# An antibody against a basic helix of a YbaK domain protein

A surface that mixes positive charge with exposed hydrocarbon poses two problems at once. Its arginines and lysines need polar partners as they lose water, while its leucines and methionines need a close nonpolar fit. An antibody Fv faced such a site, a helix and its adjoining loop, on a bacterial YbaK/aminoacyl-tRNA synthetase-associated domain-containing protein.

Target sequence: MKTLVMETESKKPILVLMHGDCEVSTRQLARLMGVKHITPCEVEVAQKHTGYQVGGISPFGTRRQMPVYAESSLFQLSRIYINGGKRGFLVEIDPNNLREVLNVTEVEVALQASP

Starting antibody: VH: EVQLVESGGGLVQPGGSLRLSCAASGFTFSDKDMNWVRQAPGKGLEWVGEIPKPEDKITTHYAESVKGRFTISRDDSKNSLYLQMNSLKTEDTAVYYCAREEYPVYQPPGYTPDLDPWGQGTTVTVSS VL: DIVMTQTPLSLSVTPGQPASISCKSSQSLVSLKKRNLLNWVLQKPGQSPQRLIYEASNRDSGVPDRFSGSGSGTDFTLKISRVEAEDVGVYYCMQVLDLYTFGQGTKLEIK

The predicted pose of the binder on its target:
Amino acid sequence: MKTLVMETESKKPILVLMHGDCEVSTRQLARLMGVKHITPCEVEVAQKHTGYQVGGISPFGTRRQMPVYAESSLFQLSRIYINGGKRGFLVEIDPNNLREVLNVTEVEVALQASP
Amino acid sequence: EVQLVESGGGLVQPGGSLRLSCAASGFTFSDKDMNWVRQAPGKGLEWVGEIPKPEDKITTHYAESVKGRFTISRDDSKNSLYLQMNSLKTEDTAVYYCAREEYPVYQPPGYTPDLDPWGQGTTVTVSS
Amino acid sequence: DIVMTQTPLSLSVTPGQPASISCKSSQSLVSLKKRNLLNWVLQKPGQSPQRLIYEASNRDSGVPDRFSGSGSGTDFTLKISRVEAEDVGVYYCMQVLDLYTFGQGTKLEIK
Repeated sequence: MKTLVMETESKKPILVLMHGDCEVSTRQLARLMGVKHITPCEVEVAQKHTGYQVGGISPFGTRRQMPVYAESSLFQLSRIYINGGKRGFLVEIDPNNLREVLNVTEVEVALQASP
Repeated sequence: EVQLVESGGGLVQPGGSLRLSCAASGFTFSDKDMNWVRQAPGKGLEWVGEIPKPEDKITTHYAESVKGRFTISRDDSKNSLYLQMNSLKTEDTAVYYCAREEYPVYQPPGYTPDLDPWGQGTTVTVSS
Repeated sequence: DIVMTQTPLSLSVTPGQPASISCKSSQSLVSLKKRNLLNWVLQKPGQSPQRLIYEASNRDSGVPDRFSGSGSGTDFTLKISRVEAEDVGVYYCMQVLDLYTFGQGTKLEIK
């Protein structure tokens, strides 16, 4: 699983939880959210909002509290690996604990890299 | 008065190429995402593709039926939208419309897109 | 891809009688703000398509109040309470969640 920091056209930050091998349909996510567009945050902005370094972003304990959107197919897995707060530090969790702790909004926005 | 006028349609053989143009007026063209939609004779509407406004970092999108054969481009200095059609097939025979992405309500809590206006269309016939 | 299915594909109506058109999507079109990302388009004979209804139920400017849209999620309906001669044409539902996809169209004719 990867944690992405994104922002709306009004610079409101969000977290997006996605399979490590998938991309986010930012156009579909924007339409679902009722905003004009969604773009990735600049590296410095992402680090400011989360308090982590890019490549080591945990969805837990971020400096700024942000809405969390999670790809719904993540919850079809029995176990997932998330970043624990620095590069190369992975933690295995039950995805249902992710739902409860982060109060995620589930979305279907995965773009398959290739079949 | 917002206007979209398509041109460049005609008769072309299978495997051939054709370039369509759409001239825009009455609005700030560079601020709008633009679309091509086609309609085969006696058939329904089929979305072809969308090119975002130039300031967005979003790529041009295509329907699966035309991906790899058609290319959408725009020239904002000329208020013009283009559709380059290559490797044409008989099933590409249609009236081709350009359409502007617009928002009936442009304010929070939502920006639901629509297509308004549509041009009058230009006819492409792909036949041996 | 989102598939849009309209029924009926053709409708012949006596003037003054009601008409109803169904549109179903292969997935929910409800946004996180509870807005239905489903629009209706009308193509009158010999004309370009034009906006009719946005977000399932909101009439575009100049659309008579005899037109009404309803539904949510995957099931949507367009109703004309009393069909007039000027209502002839082909009606399309269009999803706007993931780019654009049209239904097959419903041709409305007067008996």

All structures and effects on binding described here were computed, not measured. Numbering is sequential along each chain, and each trial modified the incumbent, the best design up to that point.

At the outset, heavy-chain Asp33, Glu50 and Glu101 formed salt bridges with target Arg27, and the last also reached target Arg31. The light chain covered the nonpolar patch around target Leu32 and Met33.

## The nonpolar patch and its rim

In trial 1, light-chain Leu32Asn + heavy-chain Glu101Asp appeared to compromise predicted binding severely. Light-chain Leu32 had shared a backbone hydrogen bond with target Leu32 and nestled among target Leu32, Met33, Tyr69 and Thr105. The variant could not be placed reliably on the target. An amide in that patch, or an acid too short for the arginine salt bridges, could have been responsible.

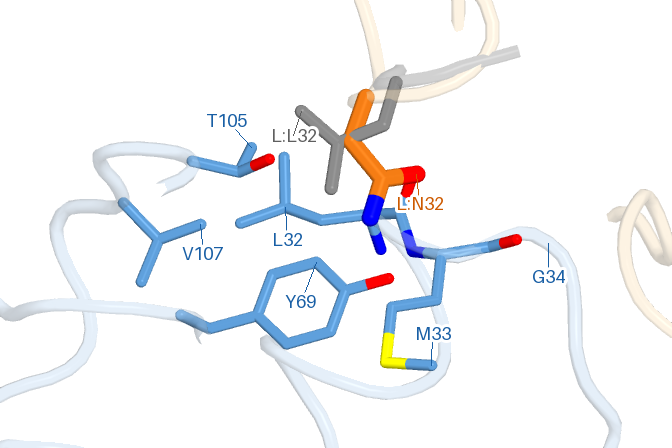
Light-chain Leu32Asn is overlaid on the earlier pose, with the old side chain gray, the new one orange, and target residues including Leu32, Met33 and Tyr69 blue. Only one of the repeated predictions is pictured each time, with dashes for its possible hydrogen bonds; the text follows the consensus of the predictions, so the two can differ.

The heavy-chain Tyr106Gln + light-chain Ser31Gln variant of trial 2, set against the incumbent, was a far weaker predicted binder. The tyrosine had lain against target Lys36 and hydrogen-bonded to it, while the serine touched target Leu32. No dependable complex emerged, perhaps through loss of the ring or crowding where the small serine had been.

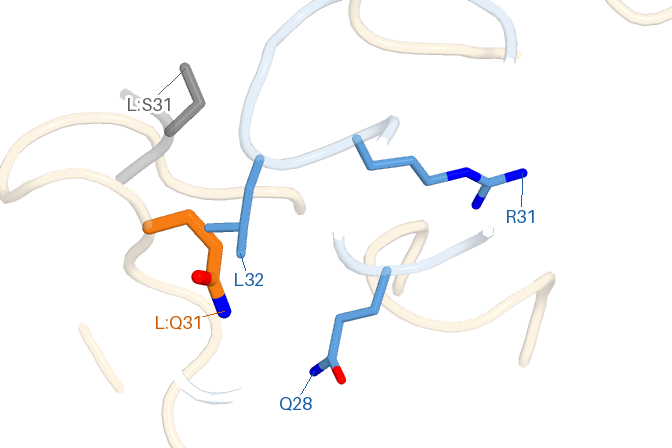
Light-chain Ser31Gln is shown with target Gln28, Arg31 and Leu32.

Introduced in trial 3, light-chain Leu32Phe + Leu97Tyr was a large setback for modelled binding. Both leucines had touched target Leu32, the second also meeting target Gln28. With aromatic rings in their place the binding mode became uncertain, suggesting that shape mattered as well as hydrophobicity.

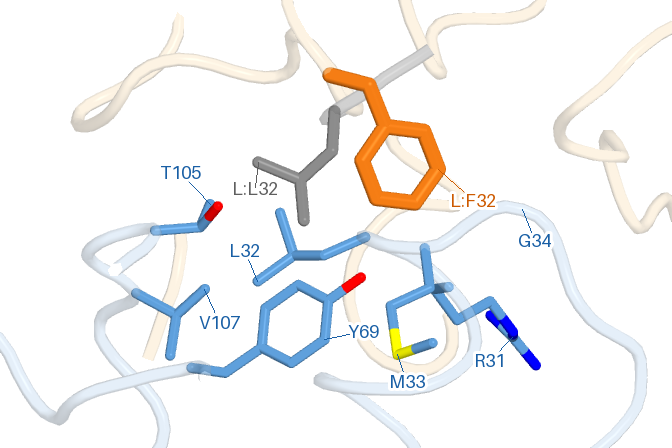
Light-chain Leu32Phe is overlaid on the earlier pose near target Leu32, Met33, Tyr69 and Thr105.

In trial 4, light-chain Ser31Asn + Val96Glu appeared to boost predicted binding, and both replacements were kept. The asparagine preserved the contact with target Leu32, and the glutamate preserved a backbone hydrogen bond to target Arg31 without forming a salt bridge. That arginine gained a hydrogen bond with light-chain Tyr100 and lost one with the backbone of light-chain Leu99. This exchange may have helped, but neither replacement could be credited alone.

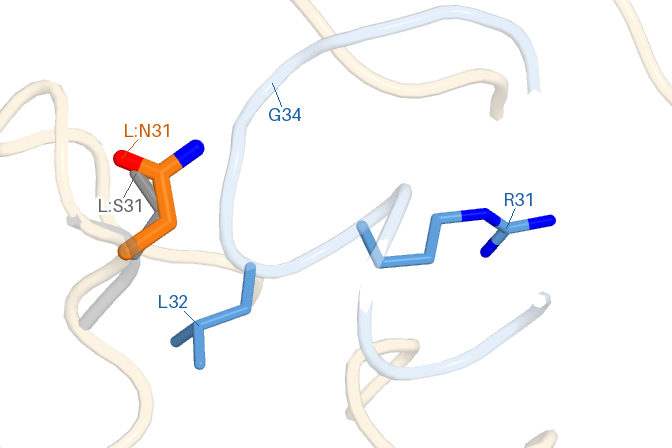
Light-chain Ser31Asn is shown with target Arg31, Leu32 and Gly34.

## The long heavy-chain loop and the light-chain contacts

The heavy-chain Pro104His + Gln107Pro variant of trial 5 was a weaker predicted binder than the new incumbent. Neither CDR-H3 position touched the target consistently, before or after. Elsewhere, heavy-chain Pro113 lost contact with target Arg31, although heavy-chain Tyr103 reached target Arg31 and Gly34, and heavy-chain Glu101 regained a salt bridge to target Arg27. Relocating a proline may have reshaped the loop at a cost that the added contacts did not repay.

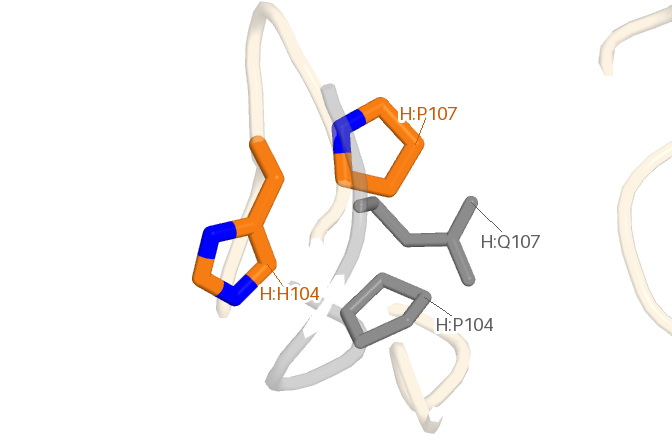
Heavy-chain Pro104His + Gln107Pro is shown with no target residue near enough to draw.

Introduced in trial 6, light-chain Leu32Gly + Leu97Phe was a major setback for computed binding, leaving no trustworthy docking arrangement. Glycine removed the side chain that had filled the nonpolar patch and probably loosened its loop. Phenylalanine may also have crowded target Gln28 and Leu32.

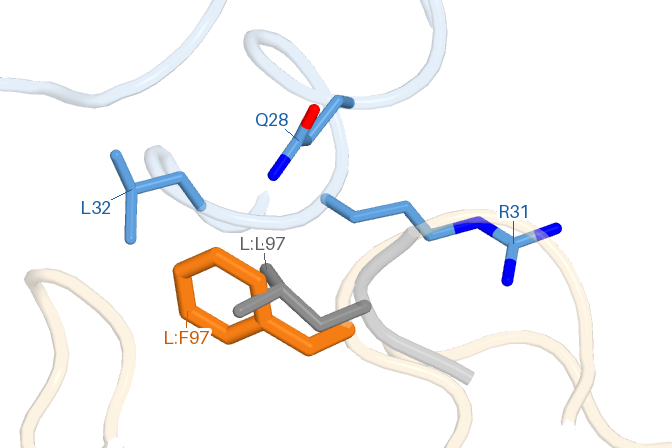
Light-chain Leu97Phe is overlaid on the earlier pose beside target Gln28, Arg31 and Leu32.

In trial 7, light-chain Asn31Asp + Lys33Met appeared to weaken predicted binding greatly. The asparagine had rested against target Leu32, whereas the lysine only grazed target Leu32, Met33 and Gly34. The variant had no well-defined placement. Backbone carbonyls at the end of a helix can disfavor a nearby acid, even on a basic surface, which offered one possible explanation.

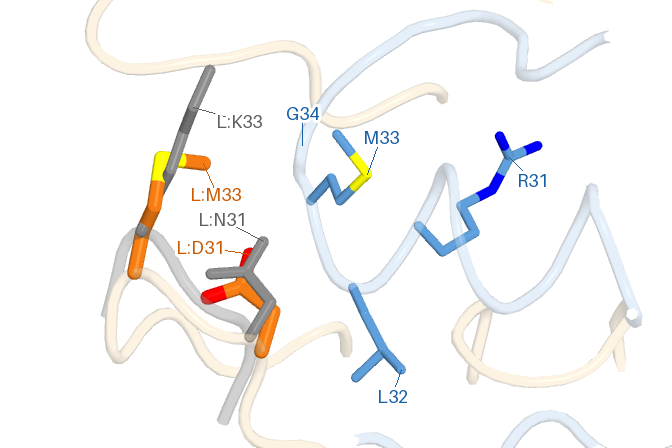
Light-chain Asn31Asp + Lys33Met is shown with target Arg31, Leu32, Met33 and Gly34.

The light-chain Asn31Glu + Glu96Val variant of trial 8 was a much weaker predicted binder than the incumbent. The complex was too uncertain to trace the former contacts with target Leu32 and Arg31. Because the valine merely restored the starting residue, suspicion fell on the glutamate at light-chain position 31, which added both length and charge.

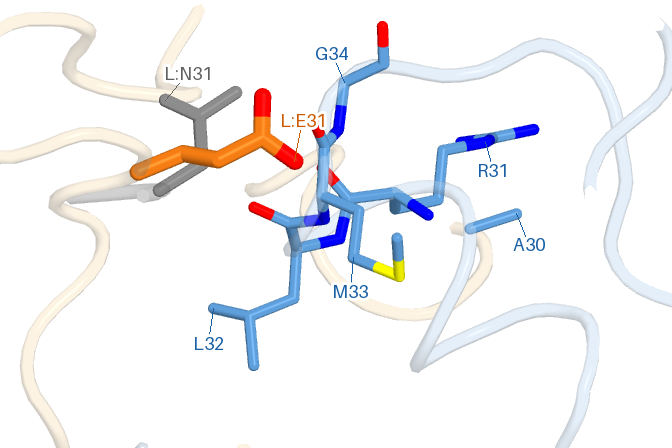
Light-chain Asn31Glu is overlaid on the earlier pose beside the target stretch from Ala30 to Gly34.

## The charged center and the periphery

Introduced in trial 9, heavy-chain Glu101Leu + Pro108Ile was a severe setback for predicted binding. The glutamate had formed a salt bridge with target Arg31, while the proline had no lasting contact. No reliable complex remained. Depriving the arginine of its countercharge was the simplest explanation, although altered loop geometry could have contributed.

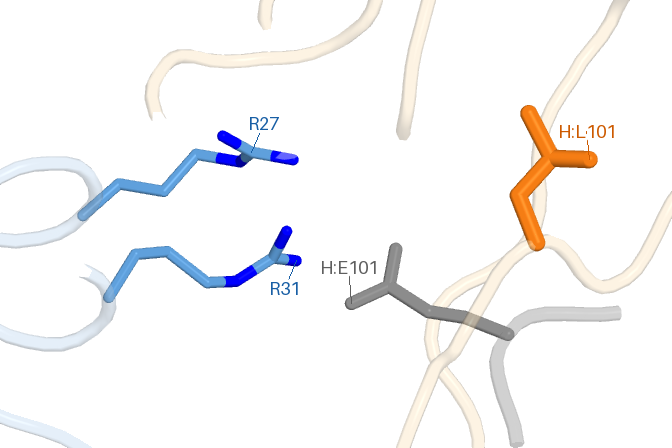
Heavy-chain Glu101Leu is overlaid on the earlier pose with target Arg27 and Arg31.

In trial 10, heavy-chain Thr112Lys + light-chain Lys33Gln appeared to compromise modelled binding. The glutamine turned a glancing contact into a hydrogen bond with the backbone of target Met33, and heavy-chain position 112 still lacked a steady partner. However, heavy-chain Lys53 now approached target Lys36, so repulsion may have outweighed the new bond.

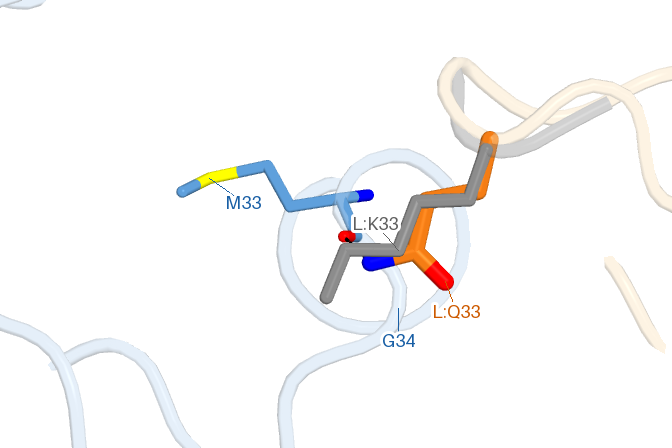
Light-chain Lys33Gln is shown with target Met33 and Gly34.

The heavy-chain Ser30Lys + Pro104His variant of trial 11 was a stronger predicted binder and became the incumbent. Neither position engaged the target steadily before or after, so the contacts did not explain the gain. The same histidine had accompanied a loss in trial 5, a warning against judging one replacement from a pair.

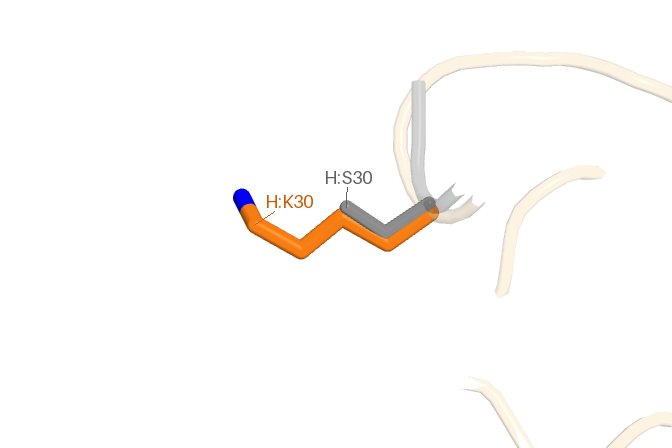
Heavy-chain Ser30Lys is shown with the old binder overlaid on the new pose and no target residue within drawing range.

## The target loop and the surroundings of target Arg31

Introduced in trial 12, heavy-chain Tyr111Gln + light-chain Tyr100Trp was a large setback for predicted binding. The heavy-chain tyrosine had covered target Val35 and Lys36 and shared a backbone hydrogen bond with target Gly34. The light-chain tyrosine had hydrogen-bonded to target Arg31. The variant's position could not be established, plausibly because it had lost aromatic cover at one site and a hydroxyl at the other.

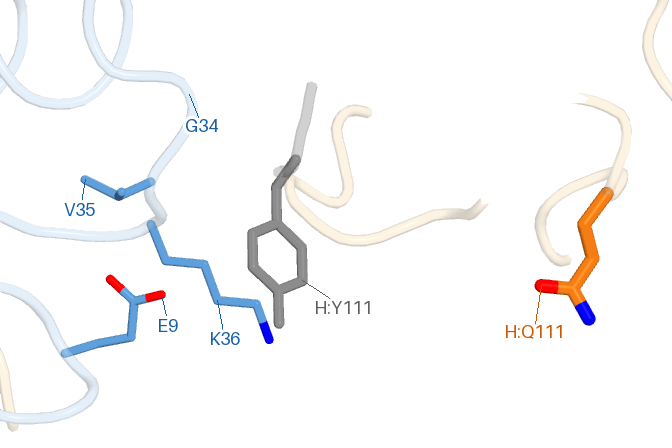
Heavy-chain Tyr111Gln is overlaid on the earlier pose near target Glu9, Gly34, Val35 and Lys36.

In trial 13, heavy-chain Lys53Thr + light-chain Leu37Gln appeared roughly neutral for predicted binding and was not kept. The lysine's faint contact with target His37 disappeared, as did the leucine's contact with target Arg31. A new hydrogen bond between heavy-chain Asp33 and target His37 may have compensated.

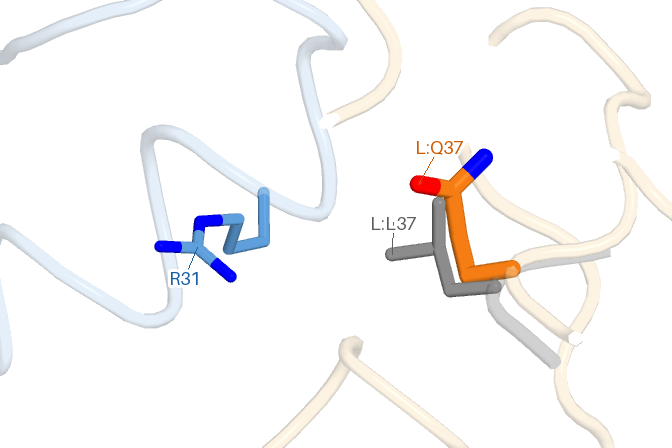
Light-chain Leu37Gln is shown with target Arg31.

The heavy-chain Tyr111Lys + light-chain Leu32Gln variant of trial 14, set against the incumbent, was a far weaker predicted binder. The lysine only brushed target Gly34 and Lys36, losing the tyrosine's close fit and backbone bond. The glutamine kept the backbone bond to target Leu32 and hydrogen-bonded to target Tyr69, but gave up the packing against target Leu32, Met33 and Thr105. An added polar bond apparently could not replace so much nonpolar contact.

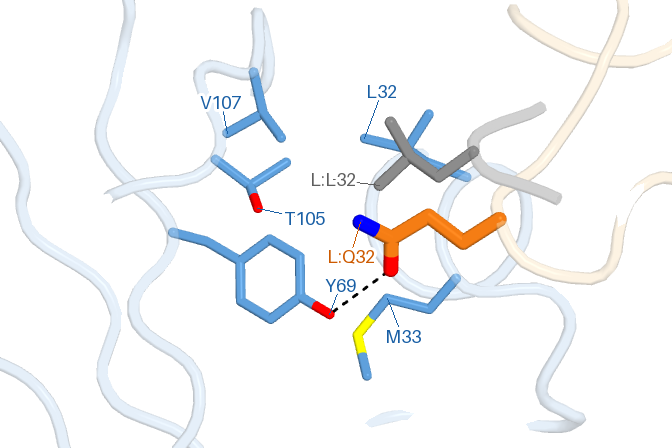
Light-chain Leu32Gln is shown with target Leu32, Met33, Tyr69, Thr105 and Val107.

Introduced in trial 15, heavy-chain Gln107Pro + light-chain Glu96Leu was an improvement for computed binding and was carried forward. The leucine retained the backbone hydrogen bond to target Arg31, which therefore needed no acidic side chain, and light-chain Tyr100 now also leaned against that arginine. Heavy-chain position 107 remained without a steady contact. Any benefit from proline stiffening the loop would have depended on context, given trial 5.

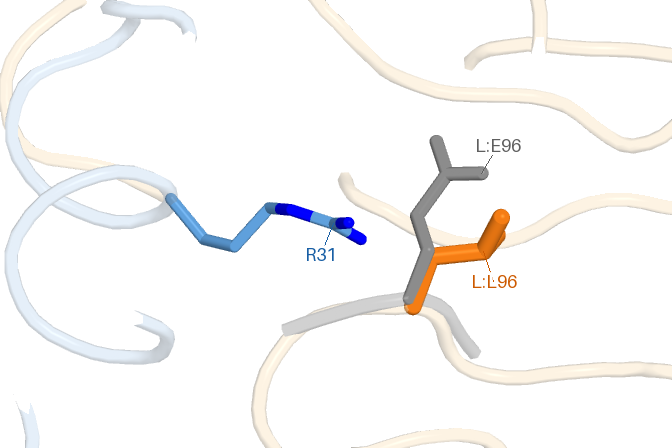
Light-chain Glu96Leu is shown with target Arg31.

In trial 16, light-chain Leu37Val + Tyr100Pro appeared about neutral for predicted binding, and the incumbent stayed. Both positions lost their contacts with target Arg31, and the proline only skimmed target Arg27, where the tyrosine had fitted closely. New contacts may have offset this: heavy-chain Glu50 pressed against target Arg27, the backbone of light-chain Asp98 hydrogen-bonded to that arginine, and light-chain Lys33 bonded to the backbone of target Met33.

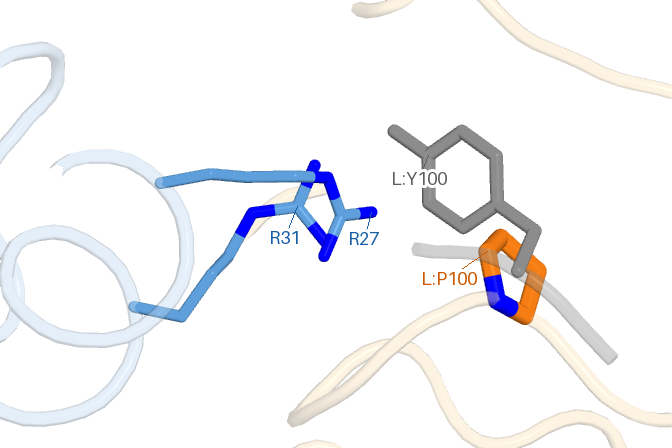
Light-chain Tyr100Pro is shown with target Arg27 and Arg31.

## The whole interface

The best design came from trial 15 and was predicted to bind far better than the start. It carried heavy-chain Ser30Lys + Pro104His + Gln107Pro and light-chain Ser31Asn + Val96Leu, and its interface was modelled with confidence.

Final antibody: VH: EVQLVESGGGLVQPGGSLRLSCAASGFTFKDKDMNWVRQAPGKGLEWVGEIPKPEDKITTHYAESVKGRFTISRDDSKNSLYLQMNSLKTEDTAVYYCAREEYHVYPPPGYTPDLDPWGQGTTVTVSS VL: DIVMTQTPLSLSVTPGQPASISCKSSQSLVNLKKRNLLNWVLQKPGQSPQRLIYEASNRDSGVPDRFSGSGSGTDFTLKISRVEAEDVGVYYCMQLLDLYTFGQGTKLEIK

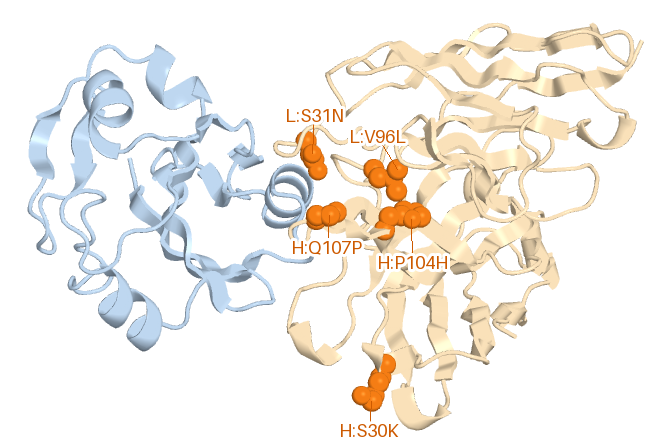
The final complex is shown with the target pale blue, the binder pale orange, and side chains that differ from the start as orange spheres.

The predictions favored glutamates at heavy-chain positions 50 and 101, opposite target Arg27 and Arg31. They favored leucines at light-chain positions 32 and 97 around target Leu32, and tyrosine at heavy-chain position 111 along target Gly34 and Lys36. Light-chain position 31 suited a compact, neutral residue such as asparagine. Light-chain position 96, which bonded through its backbone, accepted varied side chains, and contacts at light-chain positions 37 and 100 could be traded for others.

Since replacements came in pairs, these preferences remained inferences. The predictions argued against polar residues, glycine or a ring at light-chain position 32, rings at light-chain position 97, and acids or longer side chains at light-chain position 31. They also disfavored shortening or removing the acid at heavy-chain position 101 and exchanging heavy-chain Tyr111 for a flexible polar residue.